Client: The target is dihydromonapterin reductase from Pseudomonadota: MSQSPILITGGAQRLGLHCAERLLDDGHPVIVTYRREREAVAALRARGALTLQADFATRAGIEAFIVSLKAQTRSLRAVVHNASEWLADPDPEAAGETFERLFQVHMQAPYLINLAARELLEACQEPQRDIVHITDSVVRRGAAEQAAYAASKAGLESLTLSFAARFAPAIQVNAIAPGLVMLGEATHTNRRVPGPGVVYQTLRYLLDNDYVTGTVIAVDGGESLGAG

The starting minibinder is: MSKEKKEALKALESAIKRLEKLKAAGLDDPEDEEELNDFLKQLEKQRSKVRAQPGMSKQLQYNYEDLVFRAVEFIEMMEEELS

Structure prediction before any mutation:
Amino acid sequence: MSQSPILITGGAQRLGLHCAERLLDDGHPVIVTYRREREAVAALRARGALTLQADFATRAGIEAFIVSLKAQTRSLRAVVHNASEWLADPDPEAAGETFERLFQVHMQAPYLINLAARELLEACQEPQRDIVHITDSVVRRGAAEQAAYAASKAGLESLTLSFAARFAPAIQVNAIAPGLVMLGEATHTNRRVPGPGVVYQTLRYLLDNDYVTGTVIAVDGGESLGAG
Amino acid sequence: MSKEKKEALKALESAIKRLEKLKAAGLDDPEDEEELNDFLKQLEKQRSKVRAQPGMSKQLQYNYEDLVFRAVEFIEMMEEELS
């Protein structure tokens, strides 16, 4: 058993939880991060996942997580950056703080973690190593009331391209940009309630394909193409 | 009123109603209570915006759908913890 674990940030919530459970079903060792202890964290732990508390809203929290990660594993098969916060644009006096928080969670945390995780990924003895950024299809269409959020996710898409270039060929770096509209299922071509399984199918494709790097894959049934 | 506007108002009202039920039941964690109240405020604001517009622009459609999706995700997590 020389499998290296897959790290999923924010792995105790809806999308991340689904992916963590599916990876465990598929026989992968899994490390998840969580912010606050909840029933789902305990359930993952009972299934053998390594669970690490992390707060990505501060640089100190990011650095503490990196120390903890390196203490717990000597290698990684993949890193899935799923930890996320969704915040609307606030009144102007809070706008700077909101922007800074979204920058920390969506851009600085993946940036610092990828740099630190490079040596762990390179230590993986399996033939393929991956970083996957979970972004948001909102980047493609814009969001009138979540400009800072959409900008931070666009920045994460840019990091995908830059790290893909830097880490090739040893490590592949890609992004999945899911749609978020569960209630839109009735009004648009291919708009059903997809559930998180469509994202896992895309993750599986990336983990199993050793010739895909530097791509952003929209998983939104074409919803973002309706913006105009 | 258009079909799209009726659907938007129905979705917003449903999410608000579910959050009000959770609020009445009481959440144990103060941070969850704060998040619940923040979603209620946002949903009520969005409902007012939908009511005020003569139709459903693409941006208005996206705004309410994104908000409702995020709120329902939170609602389902809280309902699971209480059950």
């Amino acid at each position: 058993m020389s499998q290296s674990p897959i790290l999923i940030t924010g792995g105790a919530q809806r999308l991340g939880l689904h992916c963590a459970e599916r990876l465990l079903d598929d026989g992968h060792p899994v490390i998840v991060t969580y912010r606050r202890e909840r029933e789902a964290v305990a359930a993952l732990r009972a299934r053998g996942a390594l669970t690490l508390q992390a707060d990505f809203a501060t640089r100190a929290g990011i650095e503490a997580f990196i120390v903890s990660l390196k203490a717990q594993t000597r290698s990684l098969r993949a890193v899935v950056h799923n930890a996320s916060e969704w915040l609307a644009d606030p009144d102007p006096e809070a706008a700077g703080e909101t922007f800074e928080r979204l920058f920390q969670v969506h851009m600085q945390a993946p940036y610092l973690i990828n740099l630190a995780a490079r040596e762990l990924l390179e230590a993986c003895q399996e033939p393929q190593r991956d970083i996957v950024h979970i972004t948001d299809s909102v980047v493609r269409r814009g969001a009138a009331e979540q400009a800072a959020y959409a900008a931070s996710k666009a920045g994460l898409e840019s990091l995908t391209l830059s790290f893909a270039a830097r880490f090739a060929p040893a490590i592949q770096v890609n992004a999945i940009a899911p749609g978020l509209v569960m209630l839109g299922e009735a009004t648009h071509t291919n708009r059903r309630v997809p559930g998180p399984g469509v994202v896992y199918q895309t993750l599986r494709y990336l983990l199993d394909n050793d010739y895909v790097t530097g791509t952003v894959i929209a998983v939104d049934g074409g919803e973002s193409l309706g913006a105009g | 009123m258009s079909k799209e506007k009726k659907e938007a108002l129905k979705a917003l009202e449903s999410a608000i109603k579910r959050l009000e039920k959770l609020k009445a039941a009481g959440l144990d964690d103060p941070e969850d209570e704060e998040e619940l109240n923040d979603f209620l405020k946002q949903l009520e604001k969005q409902r007012s915006k939908v009511r005020a517009q003569p139709g459903m622009s693409k941006q208005l459609q996206y705004n309410y759908e994104d908000l409702v999706f995020r709120a329902v995700e939170f609602i389902e997590m809280m309902e699971e913890e209480l059950s």

Consultant: Every structure and binding outcome here is a computer prediction, not a measurement.

Client: What happens with Asp66 to Leu and Glu81 to Lys, in the binder's helix 3?

Consultant: Computed binding goes down sharply. Originally, Asp66 forms a salt bridge with target Arg141, and Glu81 with target Arg38. The variant has no reliable pose, but removing both acids and putting a positive charge near an arginine plausibly explains the drop.

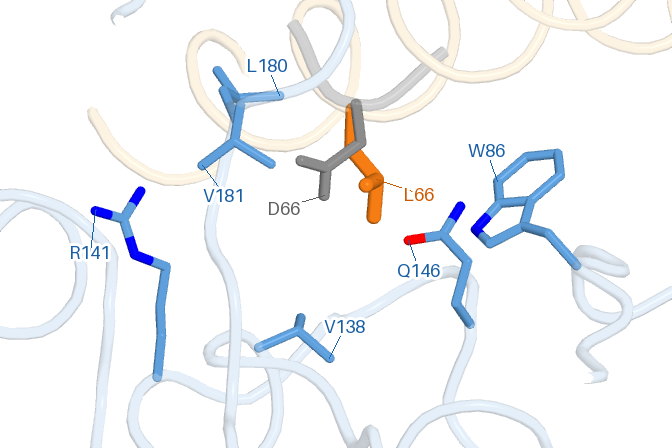
Asp66 to Leu near target Arg141 and Gln146, with the old side chain gray, the new one orange and target residues blue. The close-ups each come from a single predicted structure, whose polar contacts are dashed; some don't hold up in repeat predictions, and the text doesn't count them.

Client: What about Lys58 to His, Gln59 to Phe and Asn63 to Arg, in the same helix?

Consultant: That design ranks worse. Lys58 has no lasting contact, but Gln59 rests against target Ala144 and Asn63 hydrogen-bonds to target Glu145. Bulkier replacements may fit poorly against this loop, though the new arrangement is too uncertain to tell.

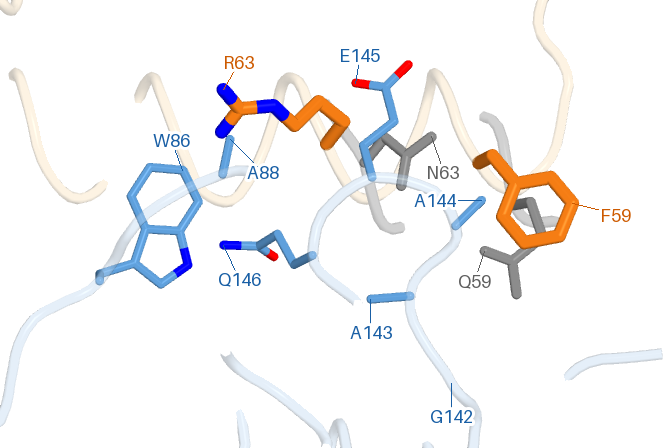
Asn63 to Arg and Gln59 to Phe, near target Ala144 and Glu145.

Client: And Phe69 to His with Arg70 to Phe?

Consultant: Predicted affinity is about the same. His69 keeps the contacts with target Leu180 and Met182 and adds Leu183. Phe70 stays against target Trp86 but loses arginine's salt bridge to Asp136 and hydrogen bond to Tyr149. Gains may offset losses, and the starting design remains the baseline.

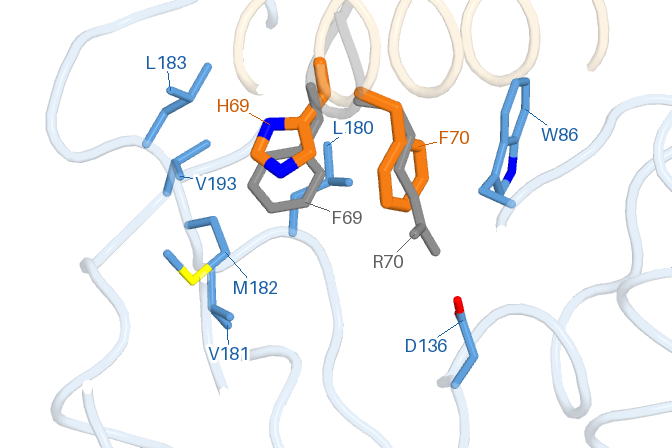
Phe69 to His and Arg70 to Phe, among target Trp86, Asp136, Leu180 and Met182.

Client: How do Asp29 to Gln, Asp32 to Leu and Val68 to Arg fare?

Consultant: They are predicted to impair binding severely. In the baseline, Asp29 in a binder loop pairs with target Arg36, and Asp32 in helix 2 with both Arg36 and Arg38. Val68 has no regular partner. No dependable pose emerges, so blaming the lost charge pairs is an inference.

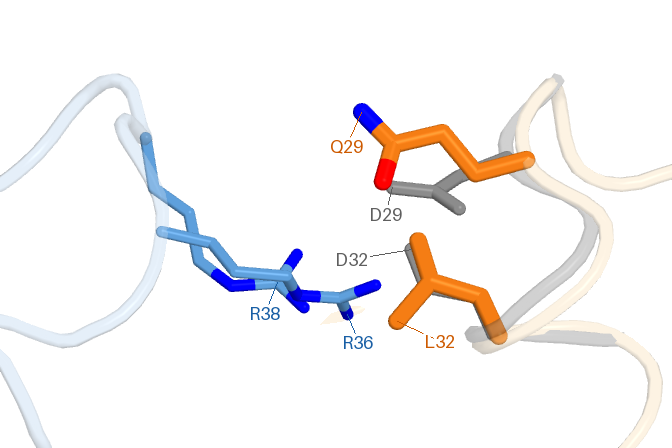
Asp32 to Leu and Asp29 to Gln, overlaid on the baseline pose beside target Arg36 and Arg38.

Client: What does Val72 to Met do alone?

Consultant: Computed binding holds about level. Valine makes no consistent contact from this helix 3 position, and methionine only grazes target Ala186. Binder Glu76 gains a hydrogen bond to the target's Glu185 backbone, but the substitution is not kept.

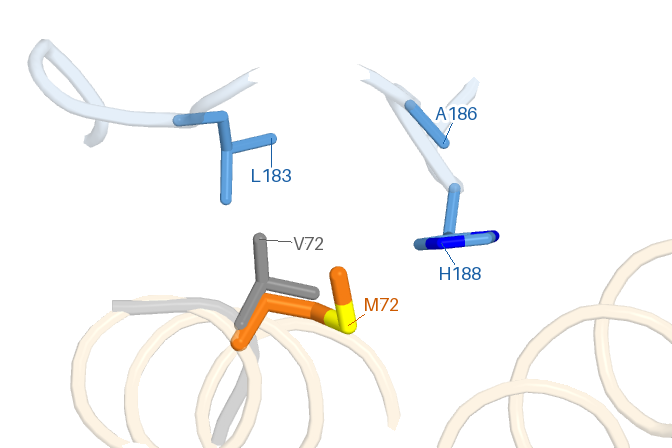
Val72 to Met, near target Leu183, Ala186 and His188.

Client: What about Ala11 to Tyr, in helix 1, with Arg70 to His?

Consultant: This pair is predicted to improve binding, and both enter the baseline. Tyr11 reaches target His188, where alanine had no stable contact. His70 gives up target Asp136 and Tyr149 but touches and hydrogen-bonds to Trp86. Binder Phe39 also meets Trp86, and binder Lys41 pairs with target Asp91. Neither substitution can take sole credit.

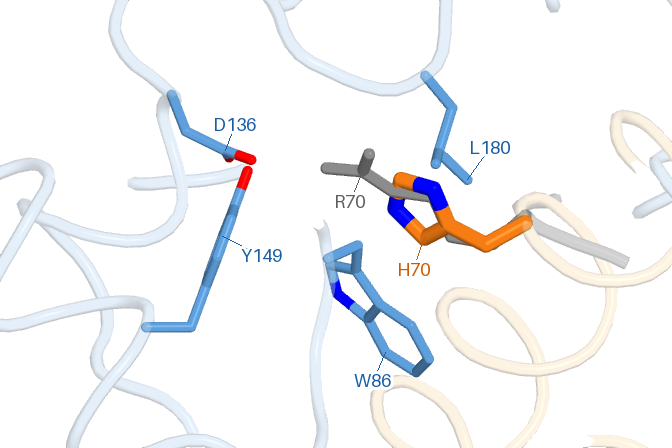
Arg70 to His, among target Trp86, Asp136 and Tyr149.

Client: From there, what about Leu67 to Ile, His70 to Trp and Met77 to His?

Consultant: Predicted affinity is lower. Ile67 and Trp70 still lie against target Trp86, but His70's hydrogen bond to it disappears. His77 keeps methionine's contact with target Arg38 and loses Gln13. Those losses may outweigh the hydrogen bonds gained elsewhere.

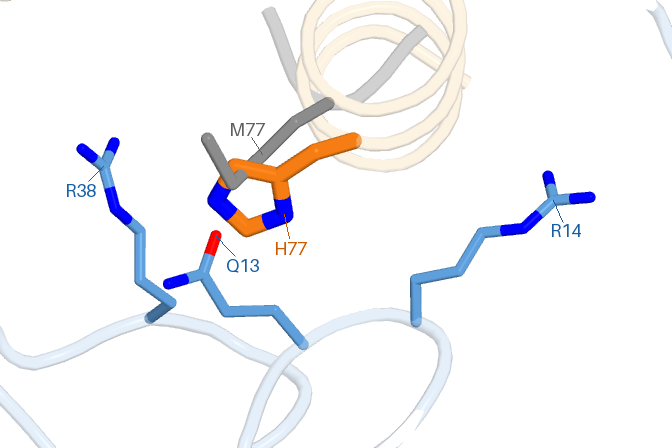
Met77 to His, beside target Gln13, Arg14 and Arg38.

Client: And Phe69 to Asn by itself?

Consultant: It ranks worse than the baseline. Phenylalanine covers target Leu180 and Met182, whereas asparagine touches Leu183 and hydrogen-bonds to the backbone of Met182 and Gly184. In this setting, the polar bonds apparently fail to repay the lost hydrophobic contact.

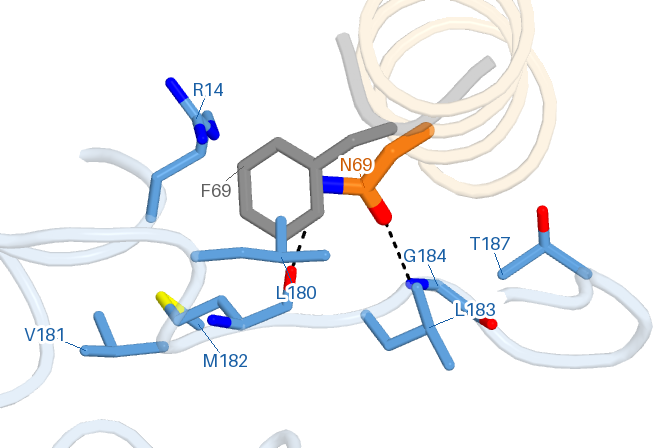
Phe69 to Asn, along target residues Leu180 through Gly184.

Client: How about Glu65 to Gln with His70 to Phe?

Consultant: Computed binding goes down. Gln65 escapes the like charge of target Glu223 and bonds to the His188 backbone, but forfeits a salt bridge with Arg191. Phe70 contacts target Trp86 without histidine's hydrogen bond. Either loss could matter.

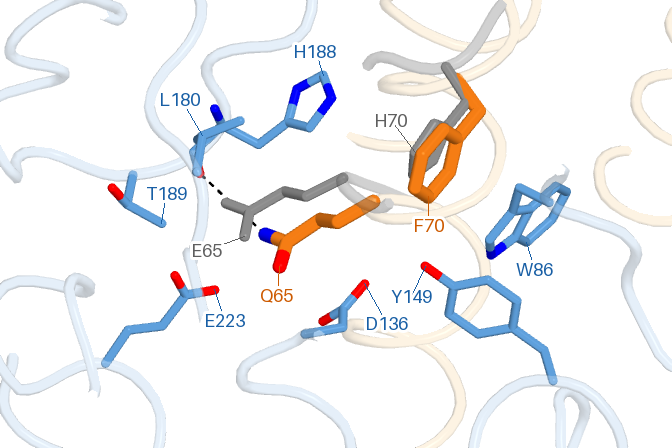
Glu65 to Gln and His70 to Phe, with target Trp86, His188 and Glu223.

Client: What follows from Leu67 to Val, Val72 to Met and Glu76 to Trp?

Consultant: Predicted affinity is higher, so all three helix 3 substitutions carry forward. Val67 preserves contact with target Trp86, and Met72 now reaches target His188. Trp76 settles against target Gly184, whereas glutamate only skimmed Leu183. Broader nonpolar coverage of this stretch may be the benefit, although Met72 alone made little difference earlier.

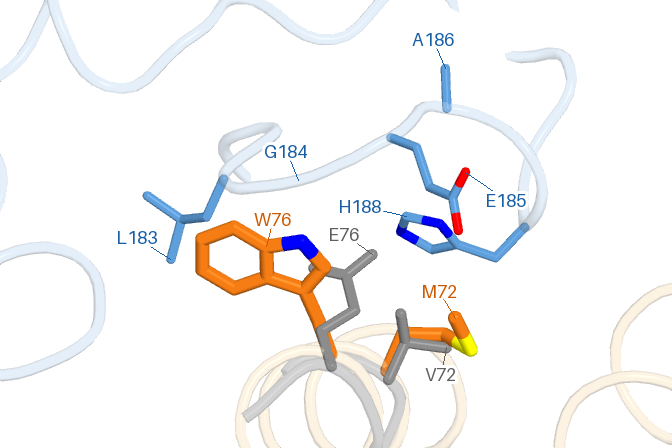
Glu76 to Trp and Val72 to Met, near target Leu183, Gly184 and His188.

Client: What about Gln42 to Phe, in helix 2, with Tyr62 to Gln and Met72 to Ser?

Consultant: Together they are predicted to diminish binding. Phe42 touches target Trp86 as well as Ala88, but the smaller replacements give up contacts. Tyr62 lay along target Arg141 and bonded to the Glu223 backbone, while Gln62 merely brushes Arg141. Ser72 loses target His188.

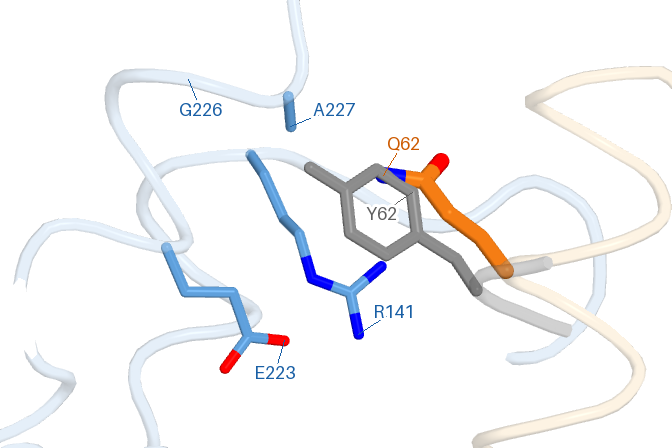
Tyr62 to Gln, near target Arg141 and Glu223.

Client: And Asp66 to Trp alone?

Consultant: The design ranks worse. Tryptophan gains contact with target Asp136 and Leu180 at the cost of the salt bridge to Arg141, and binder Glu73 loses its pairing with target Arg14. Like the earlier design containing Leu66, this suggests that a small acid suits the position better than a hydrophobic group.

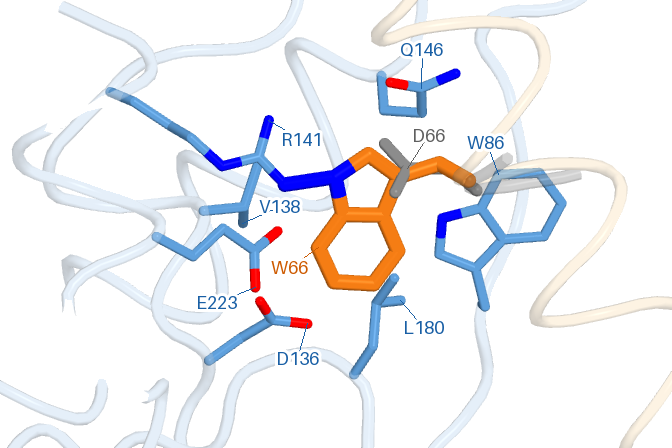
Asp66 to Trp, among target Asp136, Arg141 and Leu180.

Client: What happens with His70 to Arg, Trp76 to Glu and Met78 to Ile?

Consultant: Computed binding is essentially unchanged, and the baseline stands. Arg70 recovers its bonds to target Asp136 and Tyr149, while Glu76 loses tryptophan's contact with target Gly184. Either residue at binder position 78 scarcely reaches target Arg38. The effects may cancel.

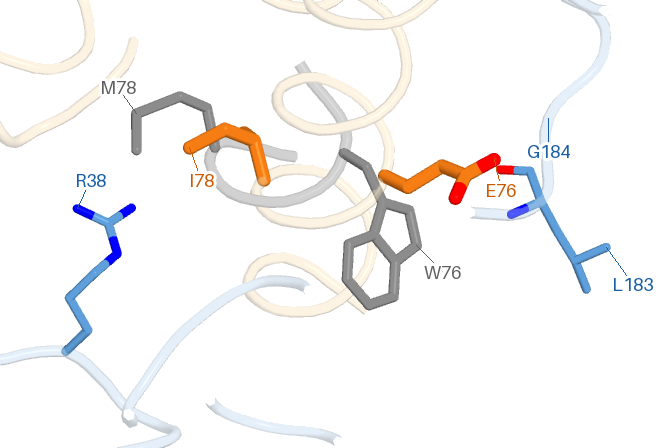
Trp76 to Glu and Met78 to Ile, with target Arg38, Leu183 and Gly184.

Client: How does Phe69 to Asn fare on this baseline?

Consultant: Here it is predicted to boost binding, and it is kept. Phenylalanine sat among target Leu180, His188, Thr189 and Val193. Asparagine nestles against Leu180 and Met182 and hydrogen-bonds to the backbone of Val181, Met182 and Leu183. The pose shifts, bringing binder Glu7 to target Arg191, binder Lys10 to target Thr187, and binder Tyr11 to target Leu183.

The same substitution ranked worse before Val67, Met72 and Trp76 were present, so its value depends on that group. Perhaps they support a pose in which the amide, both a hydrogen-bond donor and an acceptor, better matches the target's backbone.

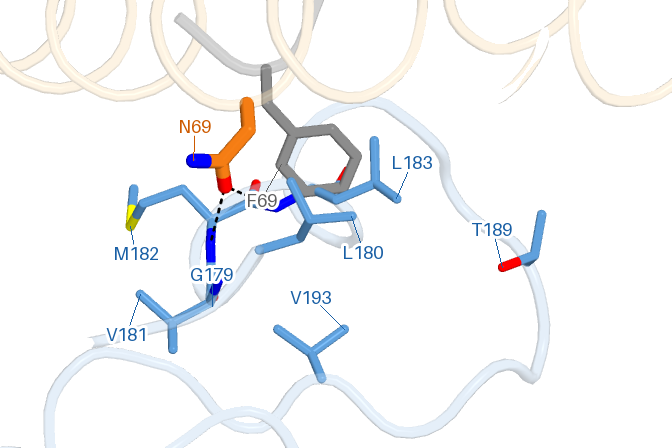
Phe69 to Asn, near target Leu180, Val181, Met182 and Leu183.

Client: What about Glu65 to Gln on its own?

Consultant: Predicted affinity hardly moves, so Glu65 stays. Both side chains lean on target Leu180 and Leu183. In this pose the glutamate has no salt bridge to target Arg191, which may be why its charge is dispensable.

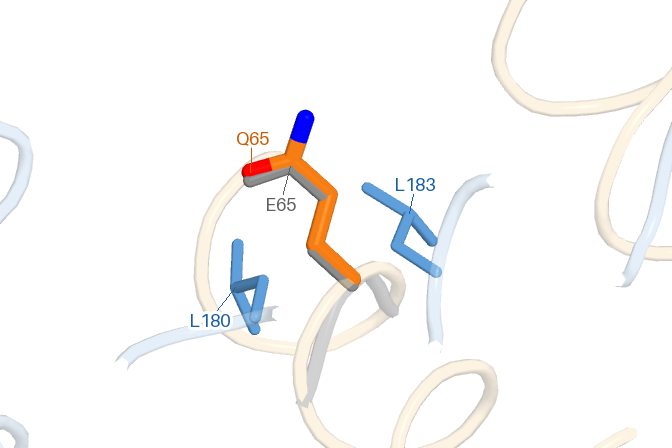
Glu65 to Gln, beside target Leu180 and Leu183.

Client: And Gln42 to Ile with Val68 to Leu?

Consultant: Computed binding goes down steeply. Gln42 rested on target Ala88, whereas Ile42 only grazes it and Trp86. Binder position 68 trades target Leu183 for His188, and the pose shifts, undoing the recent gains at binder Glu7, Lys10 and Tyr11. The longer leucine may not fit the previous arrangement, but its effect is not isolated.

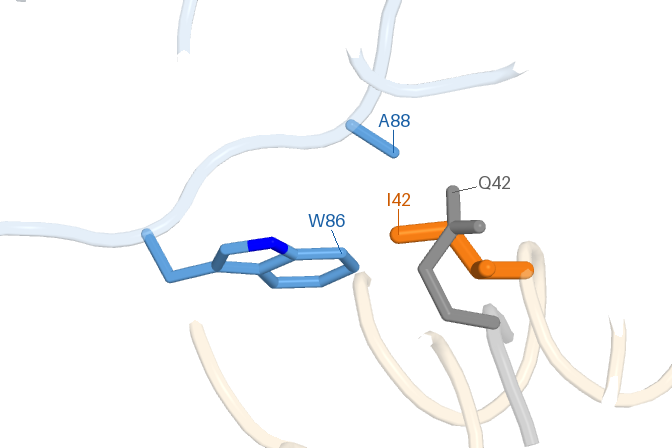
Gln42 to Ile, near target Trp86 and Ala88.

Client: Which design is best overall?

Consultant: The one combining Ala11 to Tyr, Leu67 to Val, Phe69 to Asn, Arg70 to His, Val72 to Met and Glu76 to Trp. It ranks far better than the start, and its interface is predicted with confidence.

Its sequence is: MSKEKKEALKYLESAIKRLEKLKAAGLDDPEDEEELNDFLKQLEKQRSKVRAQPGMSKQLQYNYEDVVNHAMEFIWMMEEELS

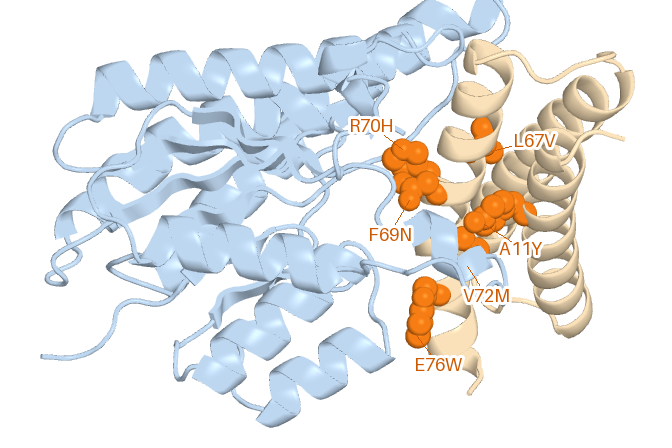
The whole final complex, with the target pale blue, the binder pale orange and side chains that differ from the start as orange spheres.

Client: What does this target want from a binder?

Consultant: The predictions favor acids facing its arginines: binder Asp29, Glu31 and Asp32 opposite target Arg36, Arg35 and Arg38, and binder Asp66 opposite target Arg141, with the ring of binder Tyr62 alongside. Polar binder residues Gln46, Lys49 and Asn63 engage target Glu145. Binder Phe39, Val67 and His70 surround target Trp86 with rings and nonpolar surface, though Arg70 appears in comparably ranked designs.

Along the target stretch from Leu180 to Arg191, they favor coverage by binder Tyr11, Val68, Met72 and Trp76. Binder Asn69 adds backbone hydrogen bonds there, but is favored only in the design that already carries Val67, Met72 and Trp76.

They argue against a hydrophobic residue at binder position 66. With less certainty, because the substitutions came in groups, they also disfavor removing the binder's acids at 29, 32 and 81, enlarging 59 and 63, shrinking 62 and 72, or combining Ile42 with Leu68.